A shallow, largely nonpolar protein surface poses a chemical problem: a binder must displace water from it while also accommodating the charged and hydrogen-bonding groups around its edge. The site considered here, on uracil-DNA glycosylase, is of this kind, and the binder is a helical miniprotein of 93 residues. All structures and changes in binding described below are computed predictions, not experimental observations.

Target sequence: MLIGQAPGPNTDPREPLPPLPRSGAGGRLAELAGLSAQDYLRLFDRTNLLHSFPGRWKRDDKWPRRDAEIAAAAMKPLLGGRSVILVGRNVADAFGYPAQHLDFHQWFSDGSWGFEVAVVPHTSGRNHWYRKPGHEEKARAFWAQVLADLAERSGL

Starting binder sequence: KPLSIKEQLKKIAKSKDKKEVKKLADVLYRQLESGKEALRKIEKKAAKKGSSPNARAVARERLRFVIEIMYILKLVKRDSKEAKKKLKKFLKK

Backbone model:
């Protein structure tokens, strides 16, 4: 399951992390995973932490931390038994994971509700993390492993 | 590895053993009671001054989802004739 932050200003809020356009956060996730838009939509359950664009903060685009924390707390009771991928540090922080001390692309357990969690860097086109040497390759390797795990579960 | 809510519902829908079905439904129902109580507390906090409509909408949606499943499981535990039909319809979404 993929959990994004919020819809963009021009994104249908009923379509979380859409694979199109390719320049959007979901499009870049599909590209890192080597998936067509159709396969991405088929393979991944997706949601946003917030249902609407939080851009009413005109001069300070501040992430609404308290609302995000409430939304994350409302999701956790339903996530037991799932493998959950949090897209960006803002989502990880909202879940109460110390994102500054967590490695990206590393799985850990939420012991309170019994789900597996990994955090990936936000796939904004301007996220510098993906520009650092070796980092895109690490991201692609993580997504390849996610797809291998999904294929194994489908064989059940 | 523990089963997700969806995986548990699929297992209940597929089983032909009435004793197993009632046991599985009871286990999931008790799990959802804990989740429902946590969600009720969160929904109350989300309704307080200073929360955005986004947070309130998420909490209400999650609570409604749990309540719907618990109703279906109640029918399953009572061996209602329509219980599995309602469950299979729910899972098609």
């Amino acid at each position: 399951m993929l959990i994004g932050q919020a819809p963009g200003p021009n994104t249908d809020p009923r379509e979380p992390l859409p694979p199109l356009p390719r320049s959007g956060a979901g499009g870049r996730l599909a590209e890192l995973a080597g998936l067509s838009a159709q396969d991405y939509l088929r393979l991944f359950d997706r949601t946003n932490l917030l249902h609407s664009f939080p851009g009413r903060w005109k001069r300070d685009d501040k992430w609404p931390r308290r609302d995000a924390e409430i939304a994350a707390a409302a999701m956790k009771p339903l996530l037991g038994g799932r493998s959950v991928i949090l897209v960006g540090r803002n989502v990880a922080d909202a879940f109460g994971y110390p994102a500054q001390h967590l490695d990206f692309h590393q799985w850990f357990s939420d012991g309170s509700w019994g789900f597996e969690v990994a955090v990936v860097p936000h796939t904004s086109g301007r996220n510098h993390w993906y520009r650092k040497p070796g980092h895109e390759e690490k991201a692609r390797a993580f997504w390849a492993q996610v797809l291998a795990d999904l294929a194994e579960r489908s064989g059940l | 590895k523990p089963l997700s809510i969806k995986e548990q519902l699929k297992k209940i829908a597929k089983s032909k053993d009435k004793k197993e079905v009632k046991k599985l439904a009871d286990v999931l129902y008790r799990q959802l009671e804990s989740g429902k109580e946590a969600l009720r507390k969160i929904e109350k906090k989300a309704a307080k001054k200073g929360s955005s409509p986004n947070a309130r909408a998420v909490a209400r949606e999650r609570l409604r989802f749990v309540i719907e499943i618990m109703y279906i499981l109640k029918l399953v535990k009572r061996d209602s004739k329509e219980a599995k039909k309602k469950l299979k319809k729910f899972l098609k979404k």

On the target, a helical stretch presents Ile70, Ala71, Ala73, Ala74, Met75, Pro77 and Leu78, with His51, Arg66, Asp67, Trp113 and Arg153 also at the site. The binder meets it with its N-terminal segment, its second and third helices, and the loop between those two. Each variant is built on and compared with the working design, the best sequence found up to that point.

## Variant 1: I5A

I5A is predicted to be strongly deleterious. In the starting design, Ile5 in the binder's first helix rests against target Leu78. Alanine keeps only a methyl group of that side chain, so it probably cannot cover the leucine. The variant has no reliably modelled binding mode, which leaves its new contacts unknown.

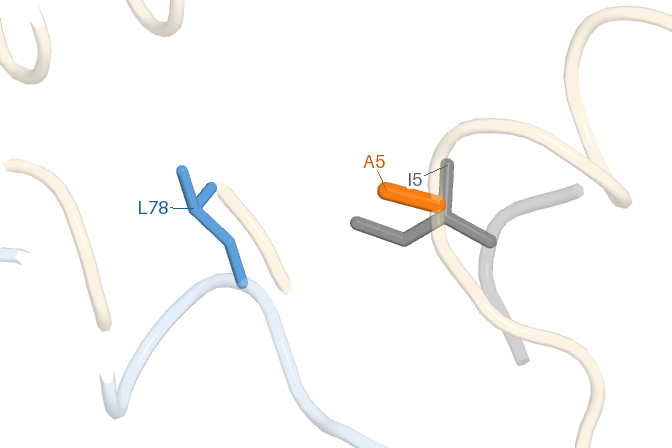
The I5A mutation beside target Leu78, with the old side chain in gray, the new one in orange and target residues in blue. Here and below, any dashes link polar atoms that lie close in one sampled model; the description keeps to bonds found in a majority of the models.

## Variant 2: K1Y/I5V/A46V

K1Y/I5V/A46V is a much poorer predicted binder. Binder Lys1 lies near the like charge of target Arg153, and Ala46, in the second helix, only grazes target Ile70. Removing a repulsion and enlarging a nonpolar group might both seem useful, but I5V also shortens the side chain that covers Leu78. That loss would be consistent with variant 1, although the mutations cannot be separated and the complex is too uncertain to inspect.

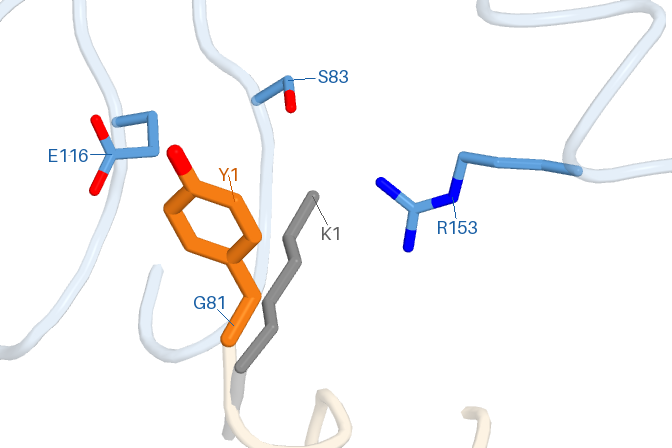
K1Y overlaid on the earlier design's pose, with target Gly81, Ser83, Glu116 and Arg153.

## Variant 3: S4D/L39M/E61V

The combination S4D/L39M/E61V is predicted to be highly deleterious, and no dependable pose emerges. Before mutation, binder Ser4 touches target Gly81, Leu39 in the second helix meets Ala74, and Glu61 in the third helix hydrogen-bonds to His51. Valine cannot make that bond, aspartate brings charge close to the target backbone, and methionine is more flexible than leucine. Any of these could contribute.

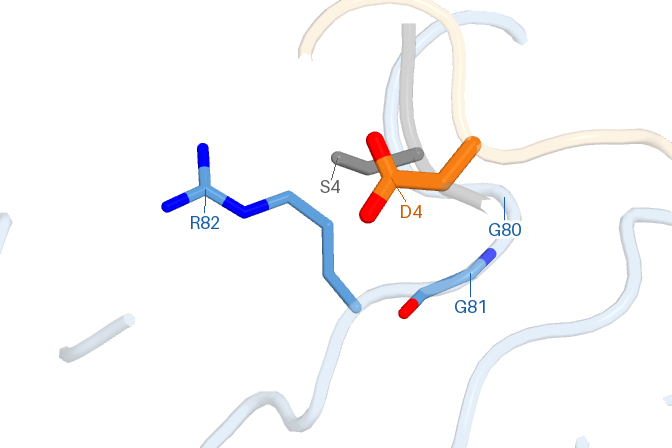
S4D superimposed on the earlier design's pose, near target Gly80, Gly81 and Arg82.

## Variant 4: V58I/E61Y

V58I/E61Y gives a poorer predicted binder. Val58, in the binder's third helix, fits against target His51 and Ala71, and Glu61 hydrogen-bonds to the same histidine. Larger side chains may crowd this corner, or the loss of the carboxylate may matter. With no trustworthy placement of the variant, the question stays open.

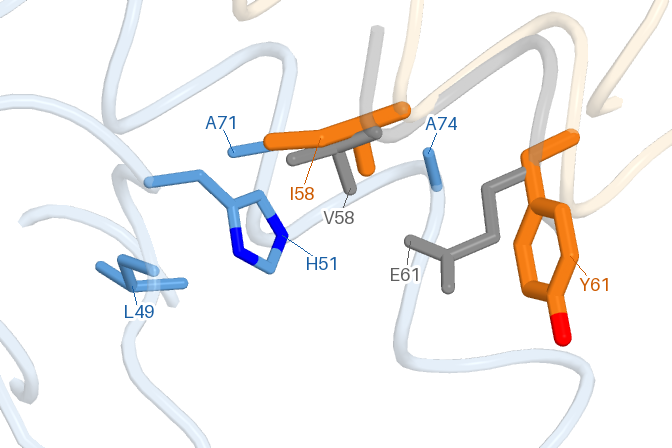
V58I and E61Y with target Leu49, His51, Ala71 and Ala74.

## Variant 5: S52D

S52D is predicted to be deleterious. Binder Ser52, in the loop between the second and third helices, hydrogen-bonds to target Asp67 through both its backbone and its side chain. The new binding mode is uncertain, but the chemistry suggests a cause: a hydroxyl that can donate to a carboxylate is replaced by another carboxylate, which repels it.

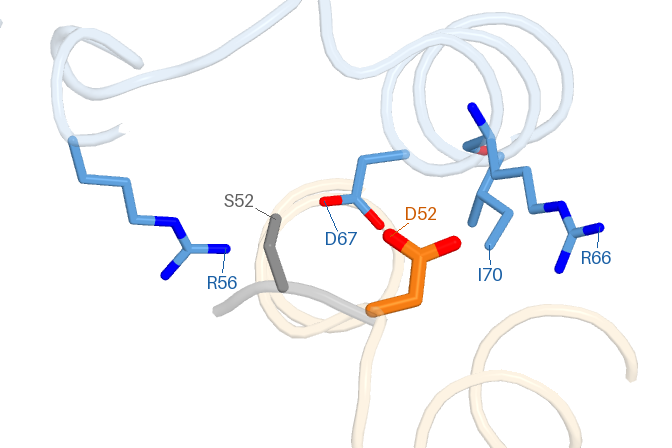
S52D laid over the earlier design's pose, with target Arg56, Arg66, Asp67 and Ile70.

## Variant 6: P2A/I5A

With P2A/I5A, the design becomes a far poorer predicted binder and again lacks a convincing pose. Binder Pro2 only brushes target Gly81 and Gly114, whereas Ile5 lies on Leu78. Since I5A alone carries a large penalty, this result says little about the proline.

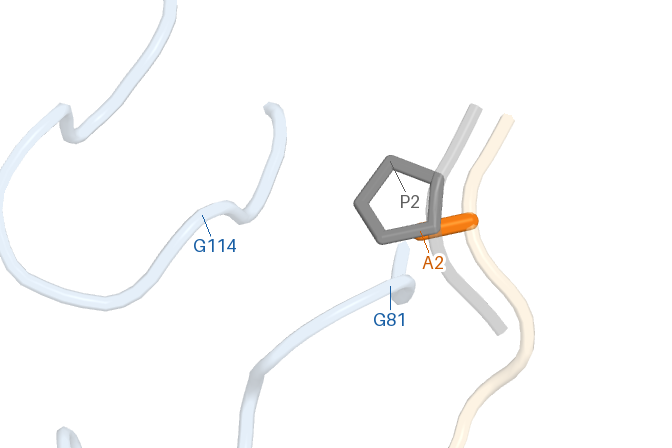
P2A placed on the earlier design's pose, beside target Gly81 and Gly114.

## Variant 7: V58N

V58N is predicted to be severely deleterious. Asparagine is not much larger than valine, but it would put a polar amide where the binder had hydrocarbon against target His51 and Ala71. An amide removed from water is costly unless it finds hydrogen-bond partners. This is a plausible explanation, though the variant cannot be positioned well enough to check it.

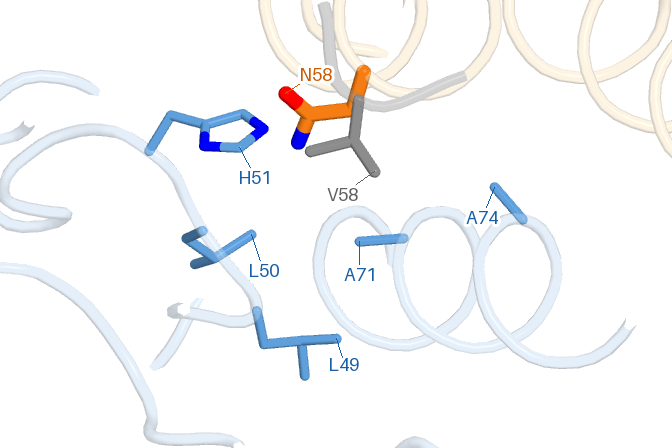
V58N among target Leu49, Leu50, His51, Ala71 and Ala74.

## Variant 8: L39I

L39I is a much better predicted binder and becomes the working design. Binder Leu39 packs against target Ala74, while Ile39 keeps that contact and also reaches Pro77 and Leu78. The two side chains are isomers, so the gain appears to come from shape: isoleucine branches at the β-carbon, near the backbone, and seems to spread better over this low surface.

The rest of the interface adjusts as well. Binder Val66 now meets target Leu78, and Pro2 takes over from Ser4 against Gly81.

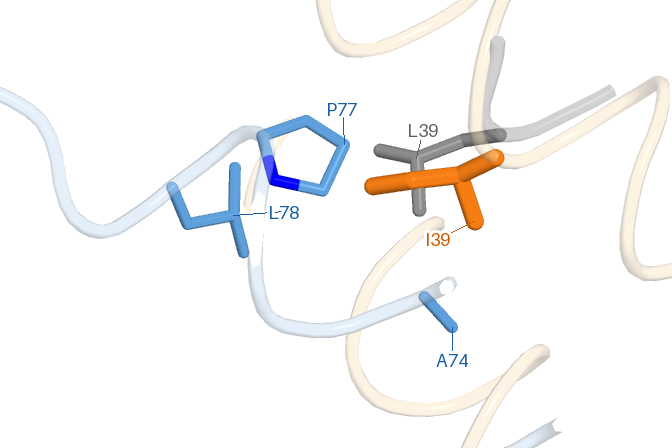
L39I facing target Ala74, Pro77 and Leu78.

## Variant 9: I42V/A55I

I42V/A55I is predicted to be beneficial, and both mutations join the working design. In the binder's second helix, Val42 retains the contacts of Ile42 with target Ala73 and Ala74 and adds Ile70. In the third helix, Ile55 touches Asp67 and Ile70 as alanine did, and extends to Ala71, which binder Val58 no longer contacts. Shrinking one side chain while enlarging the other may let the helices settle more closely around Ile70, but neither mutation can be credited alone.

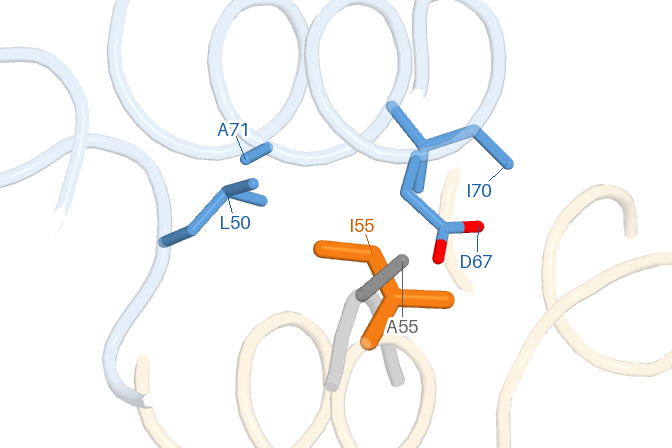
A55I with target Leu50, Asp67, Ile70 and Ala71.

## Variant 10: I39V

I39V yields a poorer predicted binder. Binder Val39 still touches target Pro77 but loses Ala74 and Leu78. Valine has the same β-branch as isoleucine and one carbon fewer, so branching alone is evidently insufficient. Taken with variant 8, this suggests that the position needs both the shape and the reach of isoleucine.

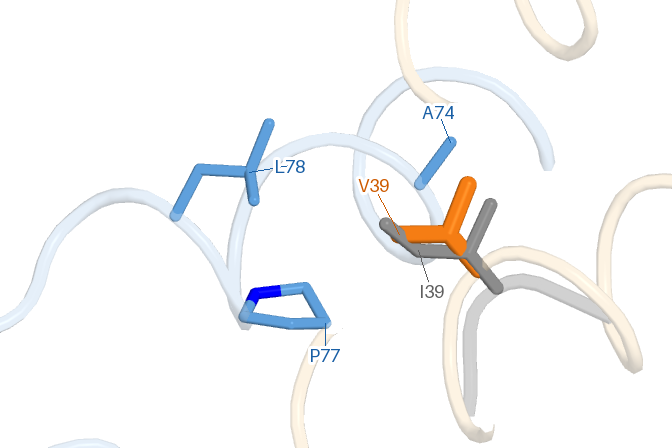
I39V opposite target Ala74, Pro77 and Leu78.

## Variant 11: A46Q/K49E

The pair A46Q/K49E is predicted to be deleterious. Binder Gln46 packs against target Ile70, as Ala46 does in the working design. Lys49, late in the second helix, has only a glancing contact with target Arg66, and Glu49 has no persistent partner. Reversing the charge near an arginine therefore produces no stable salt bridge. These small contact changes do not clearly explain the penalty.

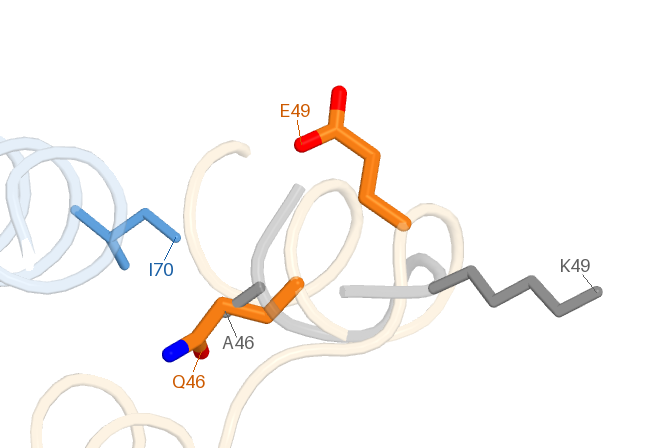
A46Q and K49E shown with target Ile70.

## Variant 12: P2A/I55V

P2A/I55V is predicted to be neutral, and the working design is unchanged. Binder Ala2 only skims target Gly81 and Gly114, where proline rested on Gly81. Val55 preserves the contacts of isoleucine with Asp67, Ile70 and Ala71. Unless opposing effects cancel, the proline ring is dispensable and position 55 tolerates the shortening that position 39 does not.

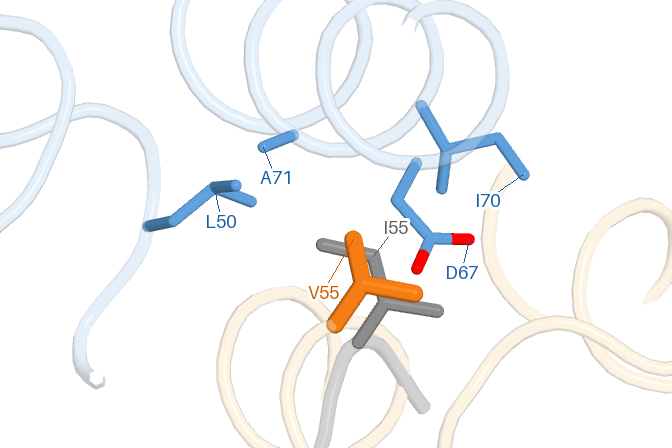
I55V next to target Leu50, Asp67, Ile70 and Ala71.

## Variant 13: V42A/S51L

V42A/S51L makes the design a poorer predicted binder. Binder Ala42 keeps target Ala73 but gives up Ile70 and Ala74. In the loop, Leu51 packs against Arg66 and Ile70, which serine scarcely reached. Binder Lys45 also meets Ile70, and Lys1 is no longer close to Arg153. The likeliest reading is that these peripheral gains cannot make up for lost packing at the center, although the leucine may carry a cost of its own.

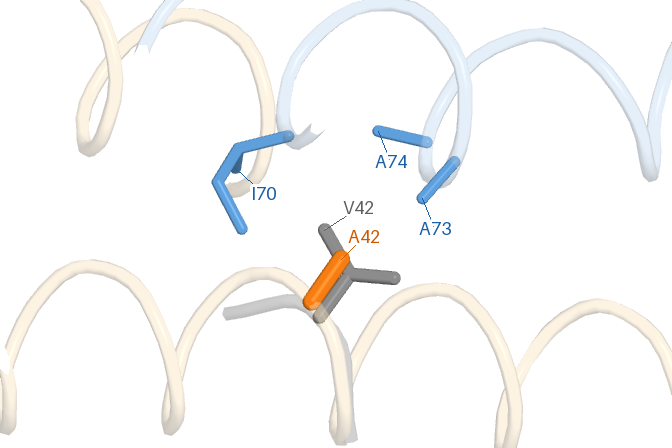
V42A above target Ile70, Ala73 and Ala74.

## Variant 14: G35A/A59V/R62Y

G35A/A59V/R62Y is a better predicted binder, and all three mutations are carried forward. In the binder's second helix, Ala35 supplies a methyl group against target Pro77, which glycine hardly touched. In the third, Val59 closes on Ala74, formerly at the limit of alanine's reach. Tyr62 keeps the contacts of arginine with Ala74 and Leu78 and adds Met75, placing a broad ring where there was a flexible, charged chain. Each change plausibly improves coverage of the nonpolar surface, but their individual shares are unknown.

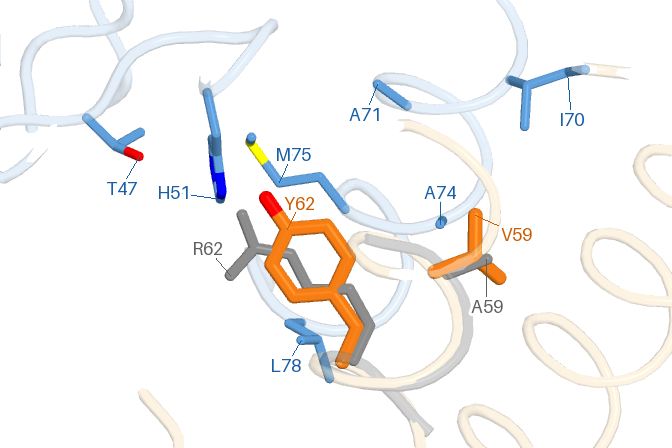
R62Y and A59V with target His51, Ile70, Ala71, Ala74, Met75 and Leu78.

## Variant 15: S34Q/K45R

The effect of S34Q/K45R is predicted to be neutral, so neither mutation is kept. Both lie in the binder's second helix. Gln34, like serine, makes only marginal contact with target Trp113. Arg45 leans on Ile70, whereas lysine had no lasting partner. An added contact from a long, charged side chain at the rim apparently need not improve predicted binding.

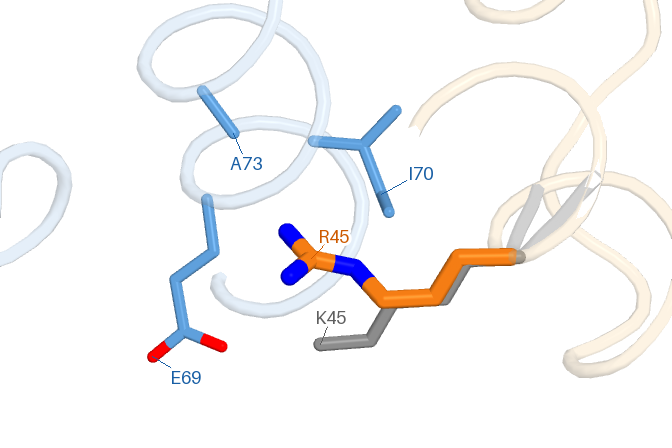
K45R near target Glu69, Ile70 and Ala73.

## What the site favors

The best design is variant 14, which carries G35A/L39I/I42V/A55I/A59V/R62Y. It is a far better predicted binder than the starting sequence, and its interface is modelled with confidence.

Final binder sequence: KPLSIKEQLKKIAKSKDKKEVKKLADVLYRQLESAKEAIRKVEKKAAKKGSSPNIRAVVREYLRFVIEIMYILKLVKRDSKEAKKKLKKFLKK

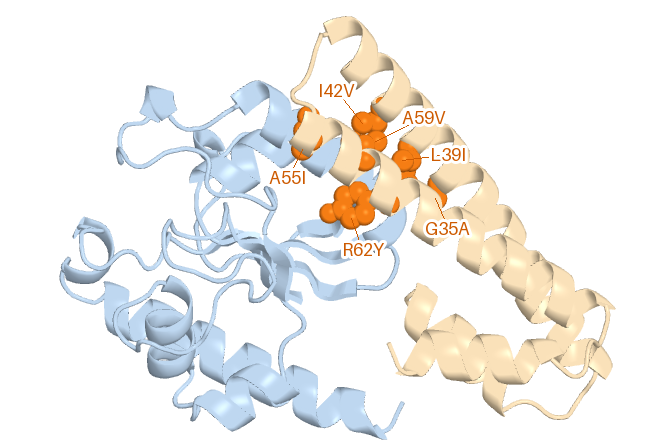
The whole final complex, with the target in pale blue, the binder in pale orange and the side chains that differ from the start as orange spheres.

The predictions favor close, nonpolar coverage of the target from Ile70 to Leu78. The clearest evidence is at binder position 39, where isoleucine spans Ala74, Pro77 and Leu78 and outperforms both leucine and valine. Position 5 needs enough hydrocarbon to cover Leu78, as isoleucine provides, and position 58 favors valine over a polar amide beside His51.

Around these, the modelled interface uses Val42 and either isoleucine or valine at 55 against target Ile70, Ala35 against Pro77, Val59 against Ala74, and Tyr62 across Ala74, Met75 and Leu78. These preferences come from combined mutations and are less certain individually. At the polar edge, the predictions favor keeping binder Ser52 as a hydrogen-bond partner for target Asp67, and the salt bridge from binder Glu7 to target Arg153 is present in both the starting and final designs.

The predictions argue against trimming the side chains at binder positions 5 and 39, and probably against going below valine at 42. They also disfavor asparagine at 58 and a negative charge facing target Asp67. Longer polar side chains at the rim bring no predicted benefit in the combinations tried, so the fit of nonpolar groups at the center deserves attention first.